Interviewer: How can a nanobody grip a helical surface where aromatic rings lie beside charged glutamates? That is the problem posed by this SCP domain-containing protein from Nematostella vectensis.

The target sequence is: MEDDSFNGVKGRGGQQDNSRYDSIDKKKNKPSSSRATLELFQQQALDAHNYFRAFHGVKNLKWSHDLARGAQAWAEKLARERTLKHSTRERGEDGENLAMFTGKYESAGEEATNMWYEESAYYNFNRPGYQSNTGHFTQVVWKGTKELGLGRAKTPDGRLTFVVGRYRPSGNMLREFDNNVFPQQY

The starting nanobody, numbered sequentially rather than by an antibody scheme, is: QVQLQESGGGLVQAGGSLRLSCAASGRTLIIYALGWFRQAPGTEREFVAAIIWYFGLTYYADSVKGRFTISIDKAKNTVYLQMNSLKPEDTAVYYCAARGPGVKKGEYQYWGQGTQVTVSS

Modelled complex:
């Protein structure tokens, strides 16, 4: 368990905390016009993303239950294996953010989104592009992304919480940062 | 832009309690996080606690966990620090601070004037 680039985890993980360049565009998963009530975790995660997106002048994401199912399955696998590792075939062309932290399972949607967004402090808006340690932030605020789904799981002993976010269309496409990632607007 | 005003400091016996308040005014919509910092004479200012305004997520320095509680009243634009089981080493000037989105955790932009807390043995 060497990936500890997230709050509440000691040390820094490997190269997989930034899956930005694994992203492939579009899966066609069209939104339902009528929405079931989201679980609190799901609603908090969606609201947190959209809170941050508003600072950057980009449209709200909509929840995707199929993204969330995939994210949930992956989070459960990570928690069973105690490993912070990006999916590949399992996510197809969707974007993915990962977080791992001690405790905080109930607030995990907000905690993870906050952790991802805090990377904004390191993004140089005057040099748009992939920048080390900023890829979770750029995915959160990616203008072209329309849909979001998250899952969460804790280890059997309850000590670690894993969160997986899935995004469609994927963000972090090379050469598209200047059209998709904007500075904060007040 | 954002003005912060602390209150509630004073002299208290070891083992006692105090509640600090910090009222925010001005352009408060840009506030992402509020925190408490403290500085004793001859030392560097140190982090005590923070809260993320919108979510209510809280964070504490190890030295105060279990003794201090940060909270907010959004309707009053006020953040509180409840300090219990106070020790002489908690003696310091306590500062309220705020930061906007995209600002590093240790680089708060807006600061109050500070309020003295003195814990006598």

Designer: It has to bury the rings without stranding the charges. Every structure here is a computed model, and every binding outcome a prediction drawn from it.

Interviewer: What does p.Pro101Ile do in CDR3?

Designer: Predicted affinity increases, making this the best design so far. Ile101 keeps proline's contacts with target Phe55, Tyr117 and Tyr186, including the backbone hydrogen bond to Tyr186, and trades Gln184 for Phe52. Its branched hydrocarbon probably suits this aromatic patch, although the shifted binder loses some contact with target Glu118.

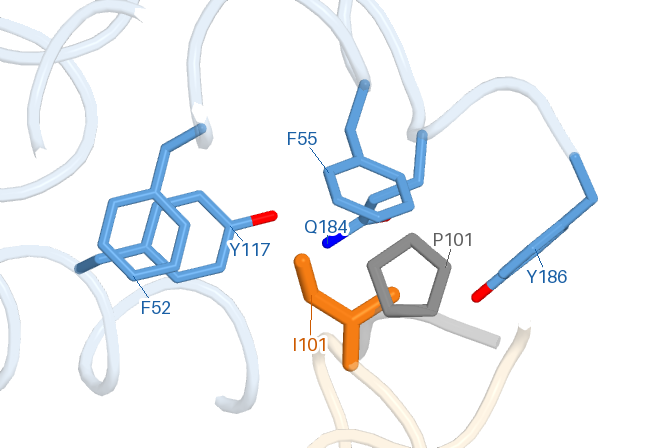
Substitution p.Pro101Ile near target Phe52, Phe55 and Tyr117, with the old side chain gray, the new orange and the target blue. Each close-up shows one of several predicted models, with close polar atoms joined by dashes; the discussion ignores those that don't recur across predictions.

Interviewer: And p.Leu57Asp, in CDR2?

Designer: Predicted binding is far weaker, with no reliable placement of the binder, so leucine stays. It rests against target Glu110 and Glu111, which would probably repel an aspartate.

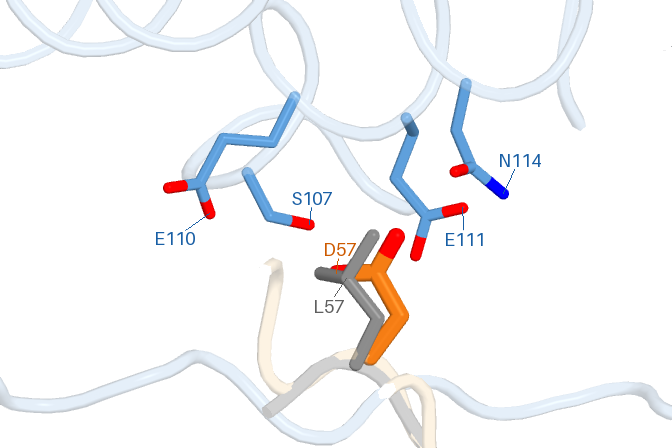
Substitution p.Leu57Asp, overlaid on the earlier pose, near target Glu110 and Glu111.

Interviewer: What about p.Ile30Val + p.Ile52Ser + p.Tyr54Phe + p.Lys104Thr?

Designer: This is expected to be a much weaker binder and is dropped. The original residues meet target Tyr186, Asn114, Tyr51 and the Ala121/Tyr122 pair, respectively, the isoleucines only lightly. Without a trustworthy model of the variant, no single substitution can be blamed.

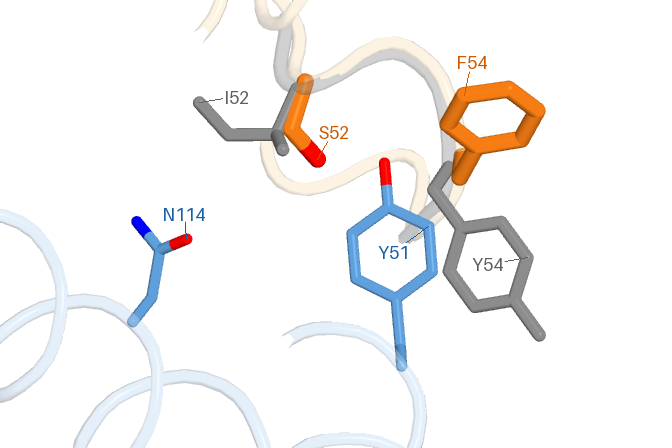
Substitutions p.Tyr54Phe + p.Ile52Ser, overlaid on the earlier pose, near target Tyr51 and Asn114.

Interviewer: How does p.Ile30Arg + p.Lys104Pro fare?

Designer: The pair is computed to be favorable and is carried forward. Arg30 in CDR1 finds no steady partner, while Pro104 keeps target Ala121 but leaves Tyr122. In the shifted pose, binder Leu57 and Tyr59 reach target Asn114. Proline may stiffen CDR3, but its effect is not isolated.

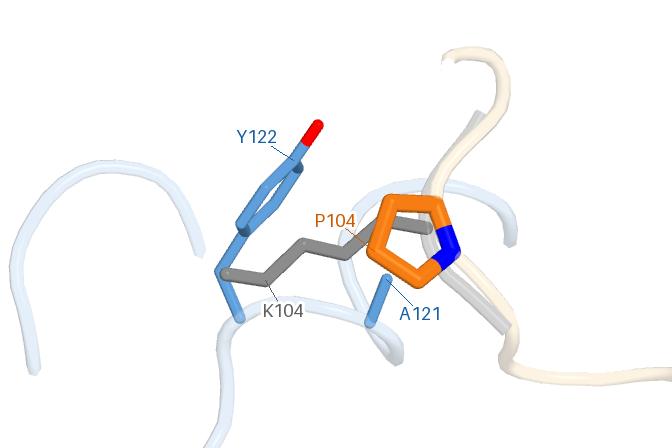
Substitution p.Lys104Pro near target Ala121 and Tyr122, with the old binder overlaid on the new pose.

Interviewer: What comes of p.Tyr32Glu + p.Tyr54His + p.Phe55Leu + p.Tyr108Asn?

Designer: Predicted affinity decreases sharply, leaving no dependable pose, and none is kept. The variant replaces rings that meet target Tyr51, Phe52 and Glu2. Lost aromatic packing or the added negative charge could be responsible.

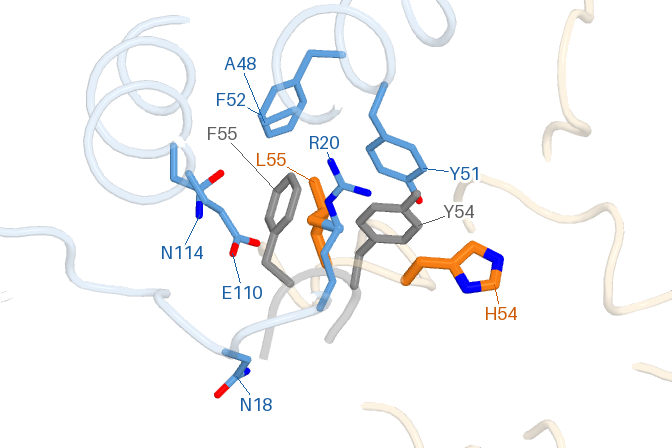
Substitutions p.Phe55Leu + p.Tyr54His near target Ala48, Tyr51 and Phe52.

Interviewer: And p.Phe55Val alone?

Designer: It is computed to be strongly unfavorable, and the binder's position becomes uncertain. Binder Phe55, which stays, nestles among target Ala48, Tyr51, Phe52 and Glu110. Valine is also hydrophobic, but presumably too short to fill that space.

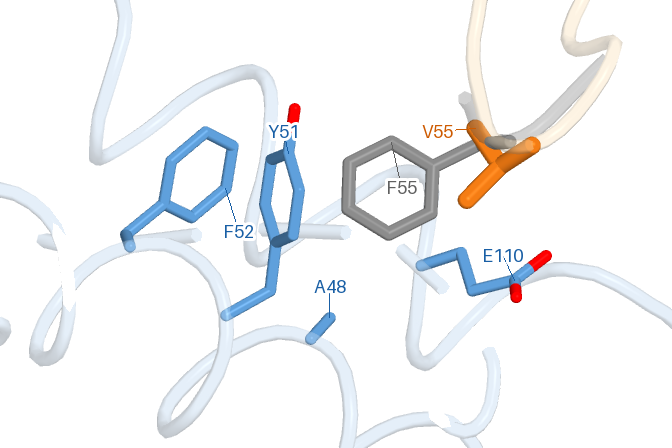
Substitution p.Phe55Val, overlaid on the earlier pose, near target Ala48, Tyr51, Phe52 and Glu110.

Interviewer: What happens with p.Ile52Phe + p.Tyr59Leu + p.Val103Thr + p.Tyr108Ala?

Designer: Predicted binding is much weaker, with no credible complex, so it is set aside. Leucine cannot reproduce the hydrogen bonds from binder Tyr59 to target Glu111 and Asn114, nor alanine the one from Tyr108 to target Glu2. Changes to the lightly engaged Ile52 and Val103 may also contribute.

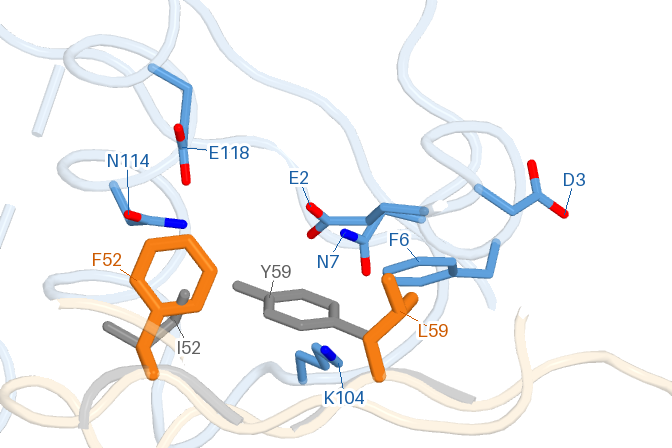
Substitutions p.Tyr59Leu + p.Ile52Phe, overlaid on the earlier pose, near target Phe6, Asn114 and Glu118.

Interviewer: What does p.Tyr108Val do by itself?

Designer: Predicted affinity decreases, so tyrosine remains. Valine touches target Phe6 but gives up the hydrogen bond to Glu2. The shifted binder also loses hydrogen bonds to target Asn114 and Lys104, which the new packing apparently cannot offset.

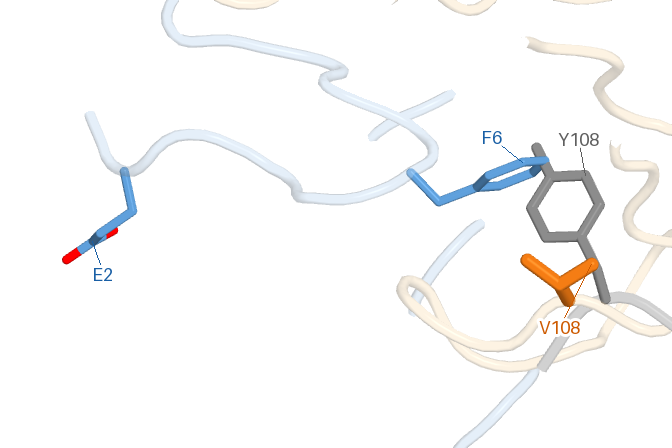
Substitution p.Tyr108Val near target Glu2 and Phe6.

Interviewer: And p.Ala50Thr + p.Tyr54His?

Designer: Predicted binding is essentially unchanged, and the best design so far stands. Binder position 50 loses only a glancing contact with target Glu2. His54 lies against target Tyr51 as tyrosine does, suggesting that a smaller ring can serve.

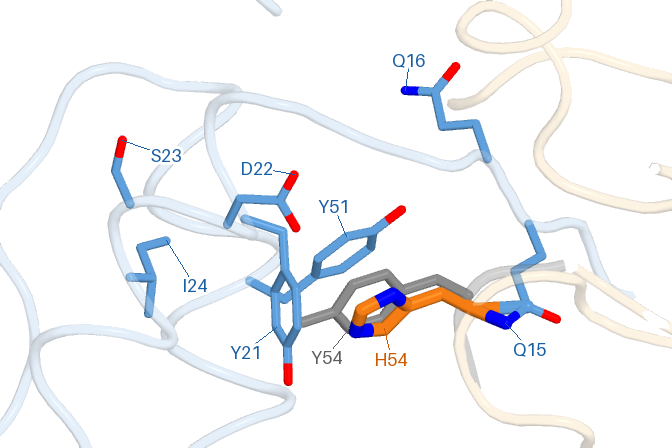
Substitution p.Tyr54His near target Tyr21 and Tyr51.

Interviewer: How about p.Leu57His + p.Tyr59Gln + p.Arg99Lys + p.Gly106Arg?

Designer: A far weaker binder is expected, and it is discarded. It alters the CDR2 residues covering target Glu110, Glu111 and Asn114, along with Arg99, which forms salt bridges to target Glu2 and Glu118. No convincing pose emerges to separate these effects.

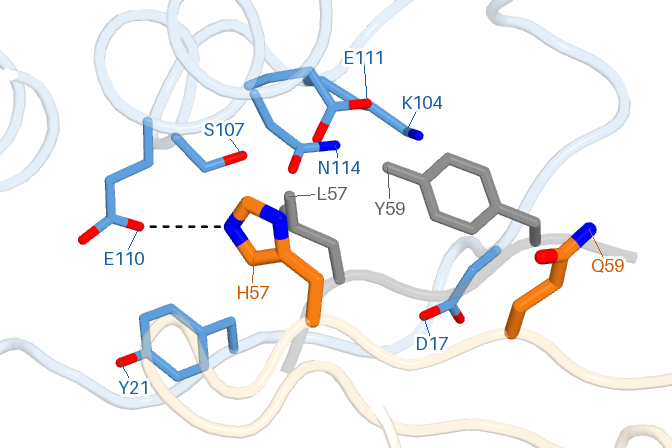
Substitutions p.Leu57His + p.Tyr59Gln near target Glu110, Glu111 and Asn114.

Interviewer: What is the result of p.Leu29Asp + p.Tyr32His + p.Lys105Arg + p.Gly106Asp?

Designer: Predicted binding is stronger, and this becomes the best design so far. His32 preserves tyrosine's contacts with target Phe52 and Asn114 and adds a hydrogen bond to Glu118. Arg105 forms a salt bridge to target Glu118, whereas lysine pairs with Asp4, and lies along Phe6 and Asn7. The new aspartates make little or no contact, and binder Arg30 now reaches target Tyr186. Better pairing around Glu118 is a plausible cause, though the substitutions share the credit.

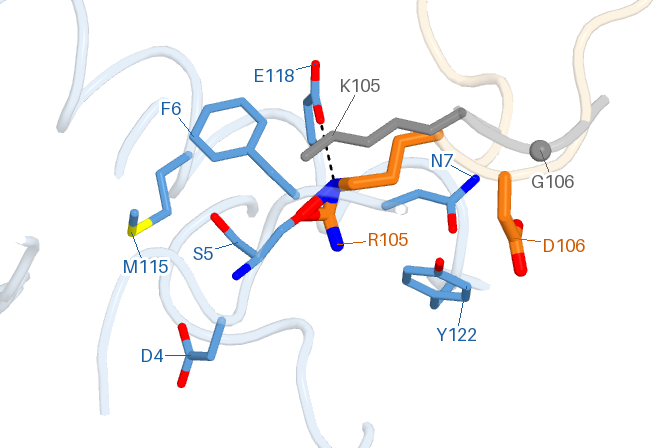
Substitutions p.Lys105Arg + p.Gly106Asp near target Phe6, Asn7, Glu118 and Tyr122.

Interviewer: And p.Arg30Lys + p.Arg99Ser?

Designer: Predicted affinity decreases steeply, so both arginines stay. Lys30 still meets target Tyr186, but Ser99, short and neutral, loses the salt bridge to target Glu118. That loss is the likelier cause.

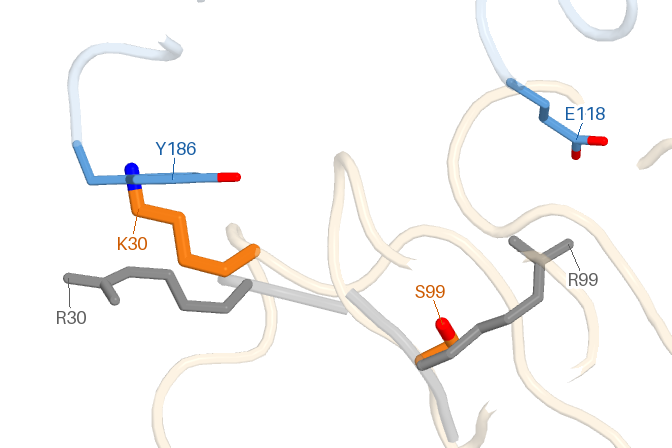
Substitutions p.Arg30Lys + p.Arg99Ser near target Glu118 and Tyr186.

Interviewer: What about p.Asp29Ser + p.Leu34Ile + p.Gly100Leu + p.Gln109Asn?

Designer: The set is computed to be about neutral and is not adopted. These positions lack steady target contacts, apart from Ser29 now brushing target Phe55. Binder His32 trades its hydrogen bond to target Glu118 for simple packing, with no evident net cost.

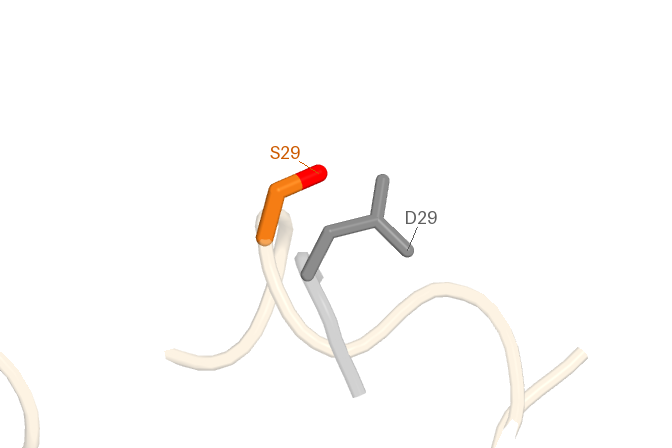
Substitution p.Asp29Ser, with no target residue near enough to draw.

Interviewer: How does p.Leu57Ile + p.Arg99Asn + p.Ile101Met + p.Arg105Lys compare?

Designer: It is expected to be a much weaker binder and is left behind. Ile57 keeps target Glu110, and Met101 trades target Tyr117 for Tyr51. Neither Asn99 nor Lys105 maintains a salt bridge to target Glu118, and binder Tyr59 loses target Glu111. The loss of these polar anchors probably matters most.

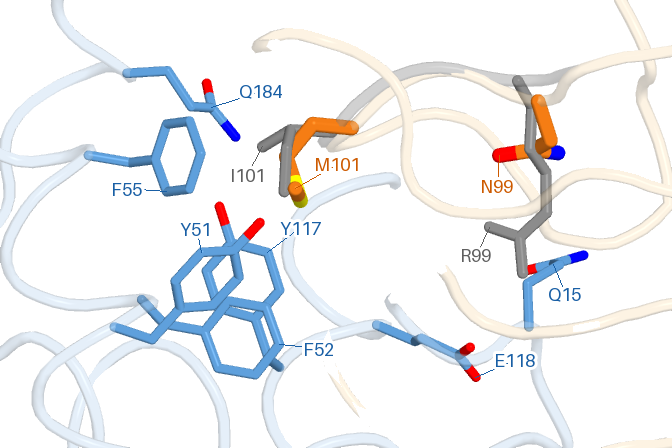
Substitutions p.Ile101Met + p.Arg99Asn near target Tyr51, Phe52, Tyr117 and Glu118.

Interviewer: And p.Thr58Trp?

Designer: Predicted affinity holds about level, so threonine stays. Position 58 goes from no steady contact to a backbone hydrogen bond with target Lys104, but the large ring itself finds no lasting partner.

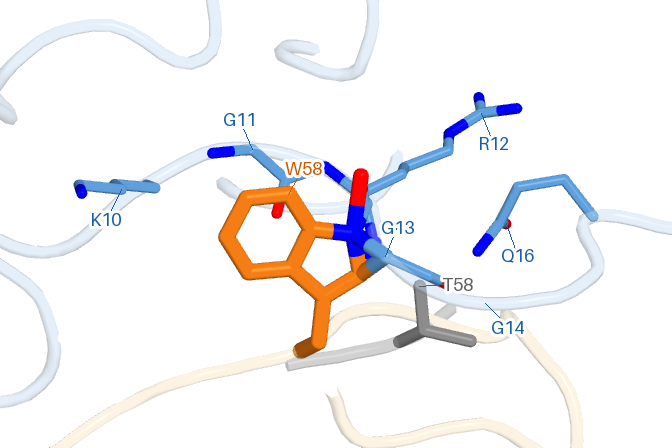
Substitution p.Thr58Trp near target Lys10, Arg12 and Gln16.

Interviewer: What does p.Tyr54Arg + p.Leu57Ile + p.Gly102Tyr + p.Pro104Ile give?

Designer: The combination is computed to be highly unfavorable, has no well-defined pose and is dropped. Binder Gly102 lies close to target Tyr117, Ser120 and Ala121, where tyrosine might not fit. Losing the ring against target Tyr51 or the proline against Ala121 could also matter.

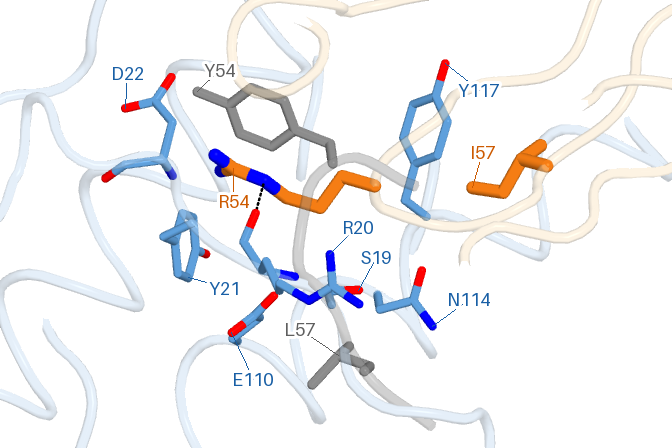
Substitutions p.Tyr54Arg + p.Leu57Ile near target Arg20, Glu110 and Asn114.

Interviewer: And p.Tyr59Arg + p.Arg105Phe?

Designer: Predicted binding is weaker, and neither is kept. Despite its charge, Arg59 fails to engage target Glu111, and tyrosine's contact with Phe6 disappears too. Phe105 only grazes target Glu118 and Tyr122, with no salt bridge. Placement seems to matter as much as charge.

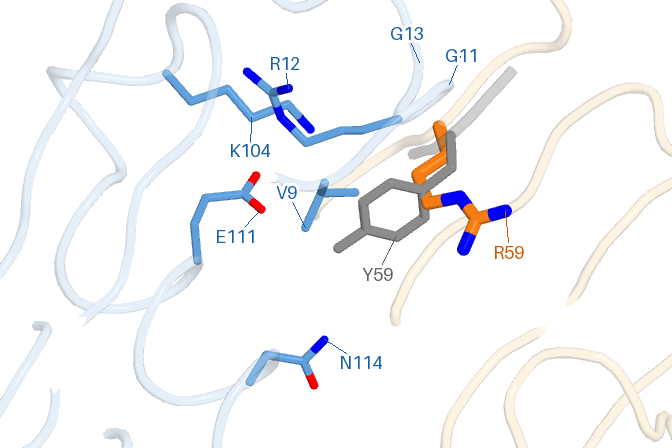
Substitution p.Tyr59Arg near target Lys104, Glu111 and Asn114.

Interviewer: What about p.Phe55Tyr + p.Leu57Val + p.Tyr59Ile + p.Arg105Ser?

Designer: Predicted affinity decreases greatly, with no reliable complex, so it is rejected. The variant adds a hydroxyl beside target Ala48 and Phe52, shortens the side chain against Glu110, and removes partners of Glu111 and Glu118. Any of these could contribute.

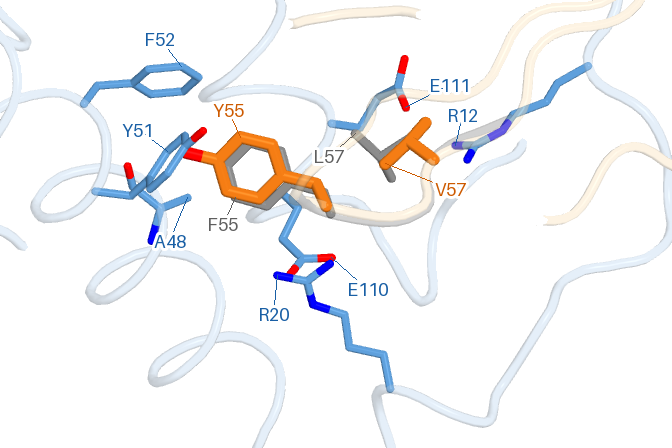
Substitutions p.Phe55Tyr + p.Leu57Val, overlaid on the earlier pose, near target Ala48, Phe52 and Glu110.

Interviewer: Which design is best overall?

Designer: The one carrying p.Leu29Asp + p.Ile30Arg + p.Tyr32His + p.Pro101Ile + p.Lys104Pro + p.Lys105Arg + p.Gly106Asp. Its predicted binding is far stronger than the starting design's, and its interface is modeled with confidence.

Its sequence is: QVQLQESGGGLVQAGGSLRLSCAASGRTDRIHALGWFRQAPGTEREFVAAIIWYFGLTYYADSVKGRFTISIDKAKNTVYLQMNSLKPEDTAVYYCAARGIGVPRDEYQYWGQGTQVTVSS

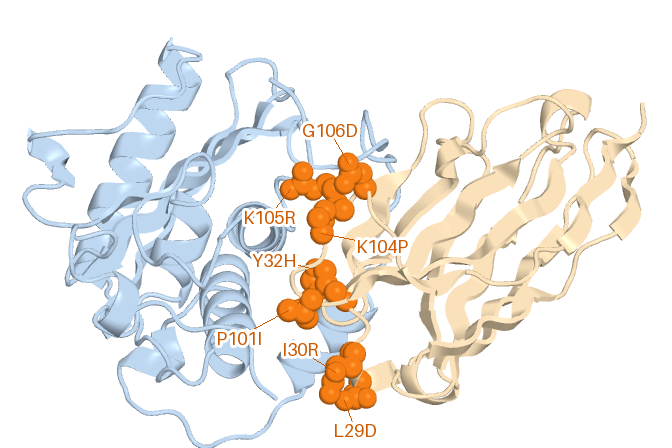
The final complex, with the target pale blue, the binder pale orange and side chains that differ from the start as orange spheres.

Interviewer: So what does this target want from a binder?

Designer: The predictions favor hydrophobic cover for its aromatic patch: binder Phe55 against target Tyr51 and Phe52, Ile101 against target Phe52, Phe55 and Tyr117, and a ring at binder position 54. They also favor well-placed partners for its glutamates, with binder Arg99, Arg105 and His32 around Glu118, Tyr59 hydrogen-bonded to Glu111, and uncharged Leu57 beside Glu110. Binder Arg30 and Pro104 cover the edges, at target Tyr186 and Ala121.

Single substitutions argue against an acid at binder position 57 and against valine at 55 or 108. Combined ones suggest, less directly, that a binder should not give up Tyr59 or the salt bridges to target Glu118.